# Reading a nanobody interface on a homing endonuclease

A lysine near the start of the target's chain sits among very different neighbours: an isoleucine, a phenylalanine and an aspartate, all supplied by a nanobody. The target is a LAGLIDADG homing endonuclease domain-containing protein from Sulfurihydrogenibium, and its sequence may represent a single domain. Nothing here is measured in a lab; every structure and binding effect is a computational prediction.

The target: MEEKQALLFYTAGLFDSGGKISFRKDQRSKTSIYLHITLKAKSQDALKPIKETFGGSLRKNRKKVYLTLTHKKARDFLKTIKDYTVSSREEIENALKLFEVKFSNQFEKERRKKVLKDVVKEFKNTKVKHGRSSVRKFVEG

The starting nanobody: QVQLQESGGGLVQPGGSLRLSCAASGSISSIPIMGWYRQPPGKQREWVATITSQGRTTYADSVKGRFAISRDNAKNTVYLQMNDLKPEDTAVYYCNAFQYGRDSWGQGTQVTVSS

Computed backbone of the complex, before any changes:
């Protein structure tokens, strides 16, 4: 198996098993949200090849290691692994749709809020049961 | 889609060296995976080396220790330094970029190592 293909299938598998997608509030702007993803693993060695390919920040607590990607890097990561995922494709597609709507300059402000509300609902319906969604908190901002 | 153009191929004696260049039509700094492949006469295209946007390199066993892949983001160029060349390295060498789930390929450059 080609090295690139092995990495992409490995990364997508890890994402399917415990990757998280959220949209988070920029602390300096009440109307600005950004794409945030995490991958988790038991060891840093499991995440190192992914960080060495896509970048991002590693952190750990007592039990697990996390790789975090945000903004454009997170968007590019999701676009790259989407077709290698098994269970996460719909969630990824909806997150990418929300990213494009939020940053499109073709929509008027009011239309953007309306479209965001609809996309947030669709995204929520595709998330794994459990966890909080920070995306809902931005729709009315 | 990025366009790729290889250069630097040619005829070389066994034990010699060549450096291949792959010029990209746009910025390579955000392209997560770039690499070199080769197609020996009468055989299928095979992977040679990979370099990531973060600078991580990997190599096929047949070239490890003899070939070195590198990238120059300022010039939007990827290189393959090939040392201690052998007749079995004779092939058309192709540059590859993988971005957004899609491969881009160059036209290829011929490397011939004569015995």

Residues are numbered sequentially along each chain, without an antibody numbering scheme. That lysine is the target's Lys4, in a largely helical site. Each variant makes one edit to the reference, the best design so far, and is compared with it.

## CDR3 and CDR1 against the helices

The nanobody's Tyr100, in CDR3, rests against the target's Asp76 and Lys79. Does Y100I bind more or less avidly than the reference? Far less avidly, the prediction says. The variant has no reliable docked position, so its contacts cannot be read. A short, branched isoleucine probably cannot replace a broad ring with a polar tip beside these charged residues.

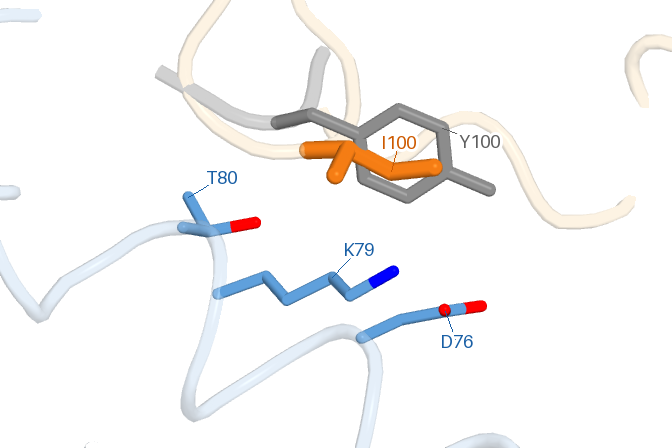
Y100I beside the target's Asp76, Lys79 and Thr80, with the old side chain gray, the new one orange and target residues blue. The close-ups each come from a single predicted structure, whose polar contacts are dashed; only those that persist from model to model count as bonds in the text.

Nearby, Phe98 nestles among the target's Lys4, Leu8, Thr80 and Tyr84. Is F98E harmful or helpful? Harmful, by the calculation. Again the placement is uncertain. Although a lysine is close, glutamate likely pays too much to bury its charge on a mostly nonpolar patch.

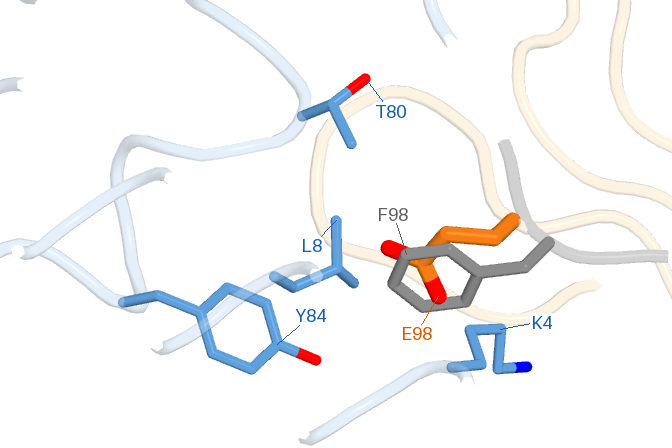
F98E with the target's Lys4, Leu8, Thr80 and Tyr84.

In CDR1, Pro32 touches the target's Phe54. Is P32L likely to harm binding? No, it is predicted to be about neutral. Leucine keeps that contact and reaches the target's Thr53 and Thr80, but the nanobody's Phe98 loses touch with Tyr84. Gain and loss may simply cancel.

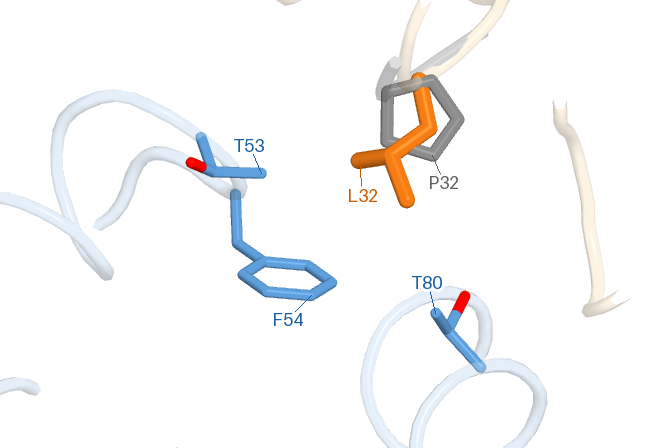
P32L with the target's Thr53, Phe54 and Thr80.

Back in CDR3, Asp103 forms a salt bridge with the target's Lys4. Is D103Q expected to enhance or reduce affinity? It is expected to reduce it sharply, and no dependable binding arrangement emerges. Glutamine can hydrogen-bond but carries no charge, which suggests that this lysine needs an acidic partner.

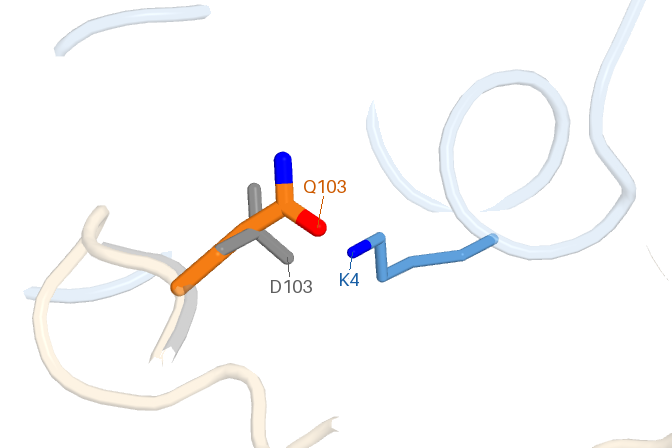
D103Q, overlaid on the earlier design's pose, with the target's Lys4.

## CDR2 along the acidic edge

The nanobody's Thr58 leans on the target's Glu3. Would T58R bind more or less avidly? About equally, in the model. Arginine adds a salt bridge to Glu3, while the framework's Tyr37 trades the target's Glu2 for a hydrogen bond to Lys4, and the nanobody's Gln54 slips off Thr53. Those shifts may offset the new charge pair. The starting design remains the reference.

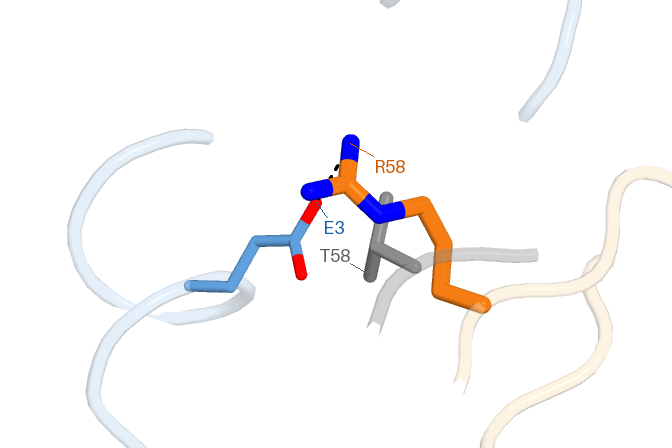
T58R with the target's Glu3.

Gln54, in CDR2, lies along the target's Glu52, Thr53, Phe54 and Gly55. Does Q54Y hurt or help? It helps, according to the prediction, and becomes the reference.

Tyrosine covers the same stretch, adds a hydrogen bond to the target's Lys73 and makes a backbone-to-backbone hydrogen bond with Glu52. Elsewhere, the nanobody's Ile33 reaches Leu8, Arg56 reaches Pro49, and Tyr100 gains a backbone hydrogen bond with Thr80. A flat ring with a polar tip seems to seat the whole interface more snugly.

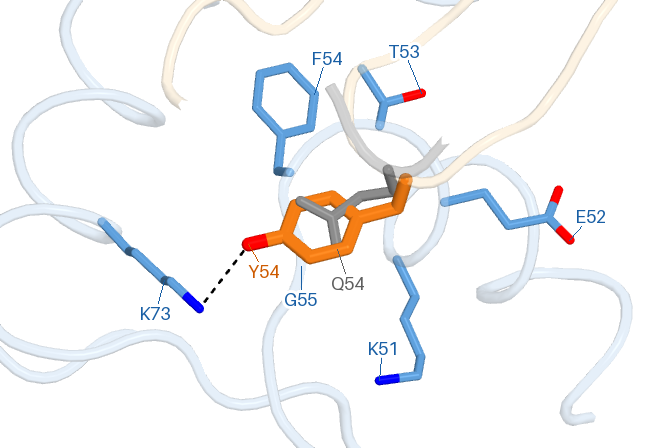
Q54Y with the target's Lys51 through Gly55 and Lys73.

## The patch around Leu8

The nanobody's Phe98 still sits against the target's Lys4, Leu8, Thr80 and Tyr84. Is F98W likely to be harmful? Yes, the predicted loss is large. Tryptophan reaches the target's Phe54 but gives up Tyr84. The nanobody's Pro32 and Tyr37 pick up contacts, while Ile33 leaves Leu8, Trp47 leaves Glu3 and Tyr54 leaves Thr53. The larger ring probably pushes its neighbours out of place, so this patch appears selective about size as well as polarity.

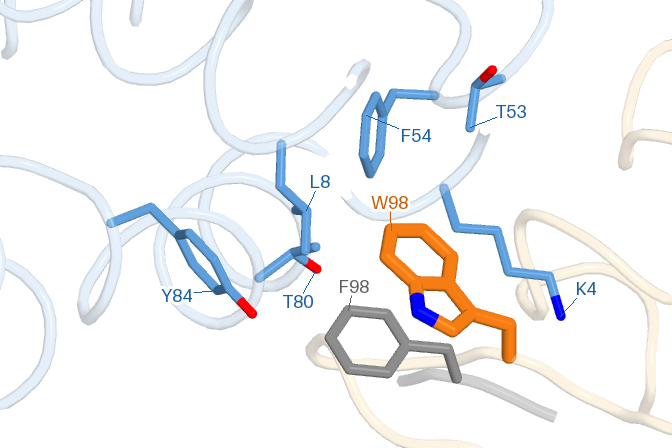
F98W with the target's Lys4, Leu8, Thr53, Phe54, Thr80 and Tyr84.

## CDR2 near Glu3 and Glu52

The reference retains Thr58 against the target's Glu3. Should we expect T58Y to raise or lower affinity? The computed affinity drops steeply, and the variant finds no convincing position on the target. A rigid ring may crowd a spot where flexible arginine could bend aside and pair with the glutamate.

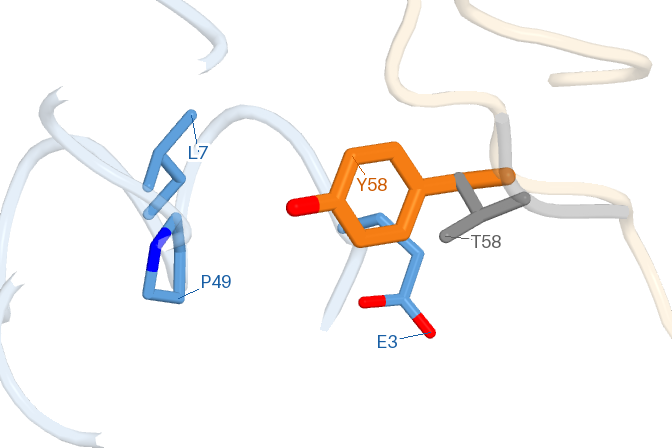
T58Y with the target's Glu3, Leu7 and Pro49.

The nanobody's Arg56 now forms salt bridges with the target's Glu3 and Glu52 and rests on Pro49. Does R56K bind more or less avidly? Less avidly, as modelled. Lysine still touches Glu52 but makes neither bridge. The nanobody's Ile33 and Trp47 also lose contacts, and Tyr54 loses its backbone hydrogen bond. Positive charge alone seems insufficient without arginine's reach and broad guanidinium group.

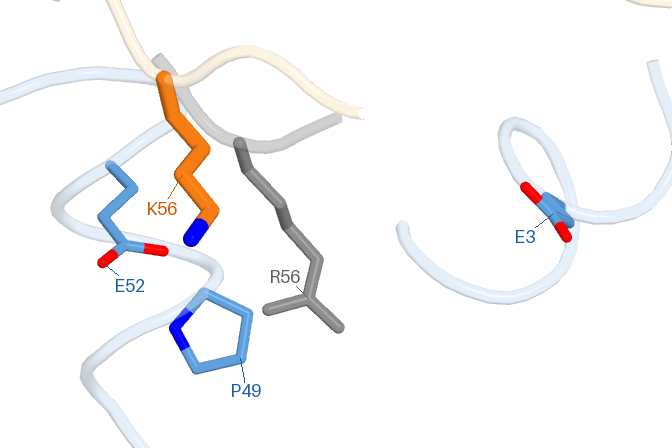
R56K with the target's Glu3, Pro49 and Glu52.

R56G removes that same bridging side chain altogether. Is it harmful or helpful? Predicted to be harmful. Glycine only grazes the target's Glu52, and the backbone hydrogen bond between the nanobody's Tyr100 and the target's Thr80 disappears. Both variants point to arginine's particular fit between the acids.

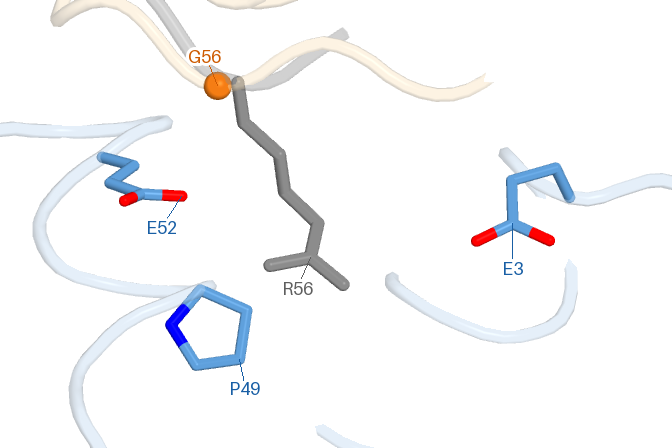
R56G with the target's Glu3, Pro49 and Glu52.

The nanobody's Thr52 hydrogen-bonds to the backbone of the target's Glu52 and presses against Thr53. Is T52S likely to damage binding? Yes, the prediction is weaker binding. Serine stays against Thr53 but moves its hydrogen bond there, and the Tyr100 backbone bond is again lost. Threonine's methyl group may keep the hydroxyl aimed at the target's backbone.

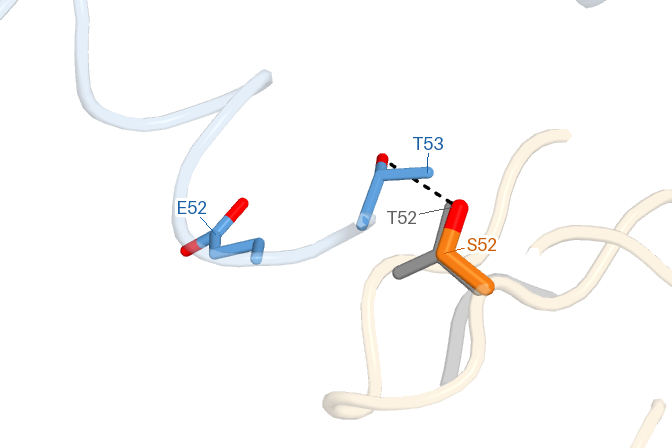
T52S with the target's Glu52 and Thr53.

## CDR1 beside Lys4

The nanobody's Ile33 sits against the target's Lys4, Leu8 and Thr53. Is I33Q expected to strengthen or weaken binding? It is expected to weaken it greatly. Glutamine stays on Lys4 and hydrogen-bonds to its backbone, but abandons Leu8 and Thr53. The nanobody's Phe98 comes away from Thr80 and Tyr84, and Tyr100 loses its backbone bond. New hydrogen bonds from Tyr37 to Lys4 and from Tyr100 to Asp76 apparently cannot repay the disrupted nonpolar cluster.

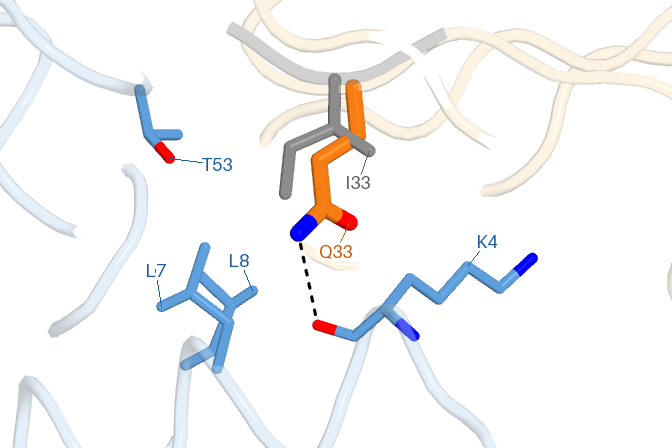
I33Q with the target's Lys4, Leu7, Leu8 and Thr53.

## The CDR2 turn and its flank

The nanobody's Ser53 hydrogen-bonds to the backbone of the target's Thr53. Does S53G bind more or less avidly? More avidly, the model says, so the reference now carries S53G+Q54Y. Glycine loses the bond and merely brushes Glu52 and Thr53, so the contacts do not explain the gain. Its backbone freedom might ease the turn.

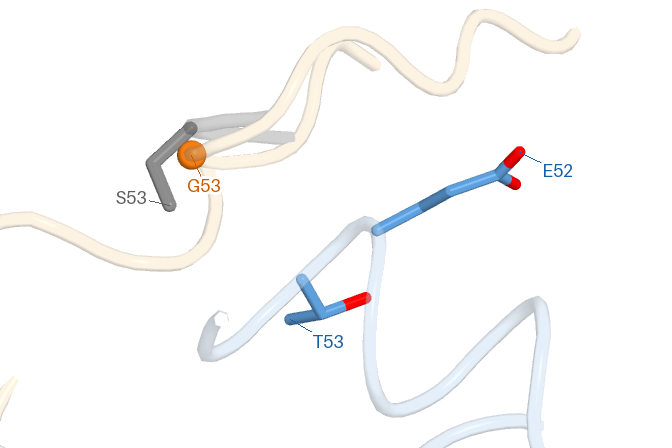
S53G with the target's Glu52 and Thr53.

Next door, Tyr54 covers the target's Glu52 through Gly55 and hydrogen-bonds to Lys73. Does Y54L help or harm? The computed harm is large. Leucine keeps the backbone bond and touches Glu52 and Gly55, but loses Thr53, Phe54 and Lys73. A hydrogen bond from the nanobody's Asn96 to the target's Lys4 also goes. Tyrosine's advantage therefore seems to lie in shape and reach more than in greasiness.

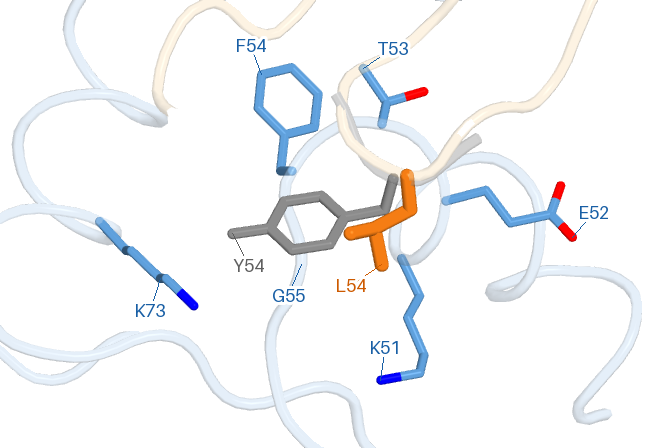
Y54L with the target's Lys51 through Gly55 and Lys73.

Further along, Thr58 still touches the target's Glu3. Is T58G likely to be harmful? No, it is predicted to be beneficial, and it joins the reference. Glycine makes no lasting contact with the target, so no new interaction accounts for this. Relief of crowding would fit both the poor result with tyrosine and the neutral one with arginine, whose salt bridge may compensate for its bulk.

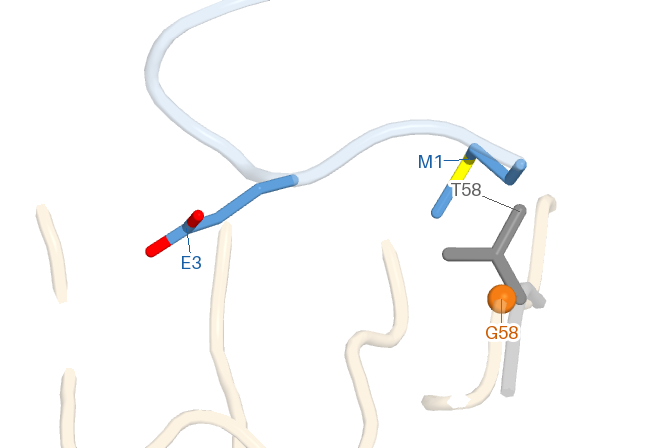
T58G with the target's Met1 and Glu3.

## The CDR3 tip

The nanobody's Gly101 just skims the target's Lys79 and Thr80. Is G101Y expected to enhance or reduce affinity? A large reduction is expected. Tyrosine makes hardly any more contact, and neighbouring Tyr100 loses its backbone hydrogen bond with Thr80. The loop may need glycine to hold its shape.

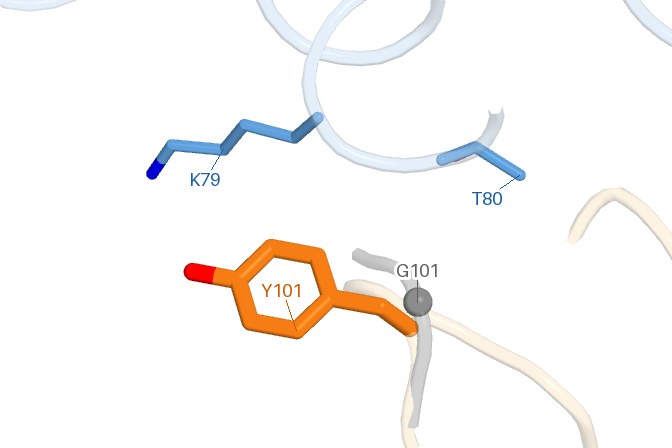
G101Y with the target's Lys79 and Thr80.

## What this target wants

The best design overall carries S53G+Q54Y+T58G. It is predicted to bind far better than the start, with a confidently modelled interface.

Its sequence: QVQLQESGGGLVQPGGSLRLSCAASGSISSIPIMGWYRQPPGKQREWVATITGYGRTGYADSVKGRFAISRDNAKNTVYLQMNDLKPEDTAVYYCNAFQYGRDSWGQGTQVTVSS

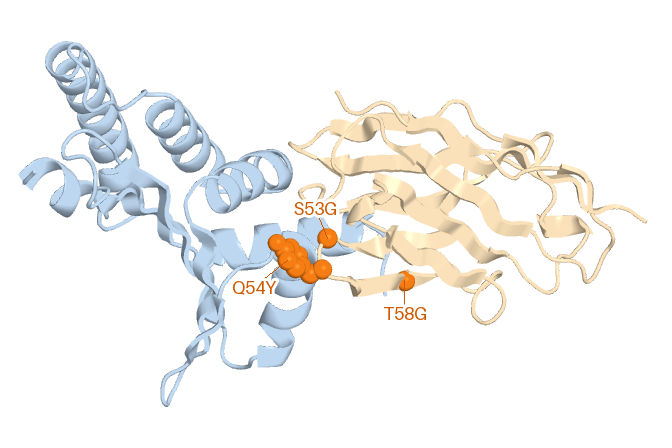
The final complex, with the target pale blue, the nanobody pale orange and side chains that differ from the start as orange spheres.

The predictions favor a closely fitted nonpolar centre, with the nanobody's Ile33 and Phe98 against the target's Lys4 and Leu8, and acidic Asp103 pairing with that lysine. In CDR3, they favor Tyr100 against the target's Asp76 and Lys79, followed by glycine at 101.

In CDR2, the preferred residues are Thr52 bonding to the target's backbone, Tyr54 lying along Glu52 through Gly55 and reaching Lys73, and Arg56 pairing with Glu52. Glycine is favored at 53 and 58, while position 32 tolerates proline or leucine.

The predictions argue against polar groups at 33 or 98, a bigger ring at 98, and tyrosine at 58 or 101. They also disfavor losing the charge at 103, replacing Tyr54 or Tyr100 with an aliphatic side chain, and even the conservative swaps T52S and R56K. On this surface, an added contact counts for little if the surrounding fit suffers.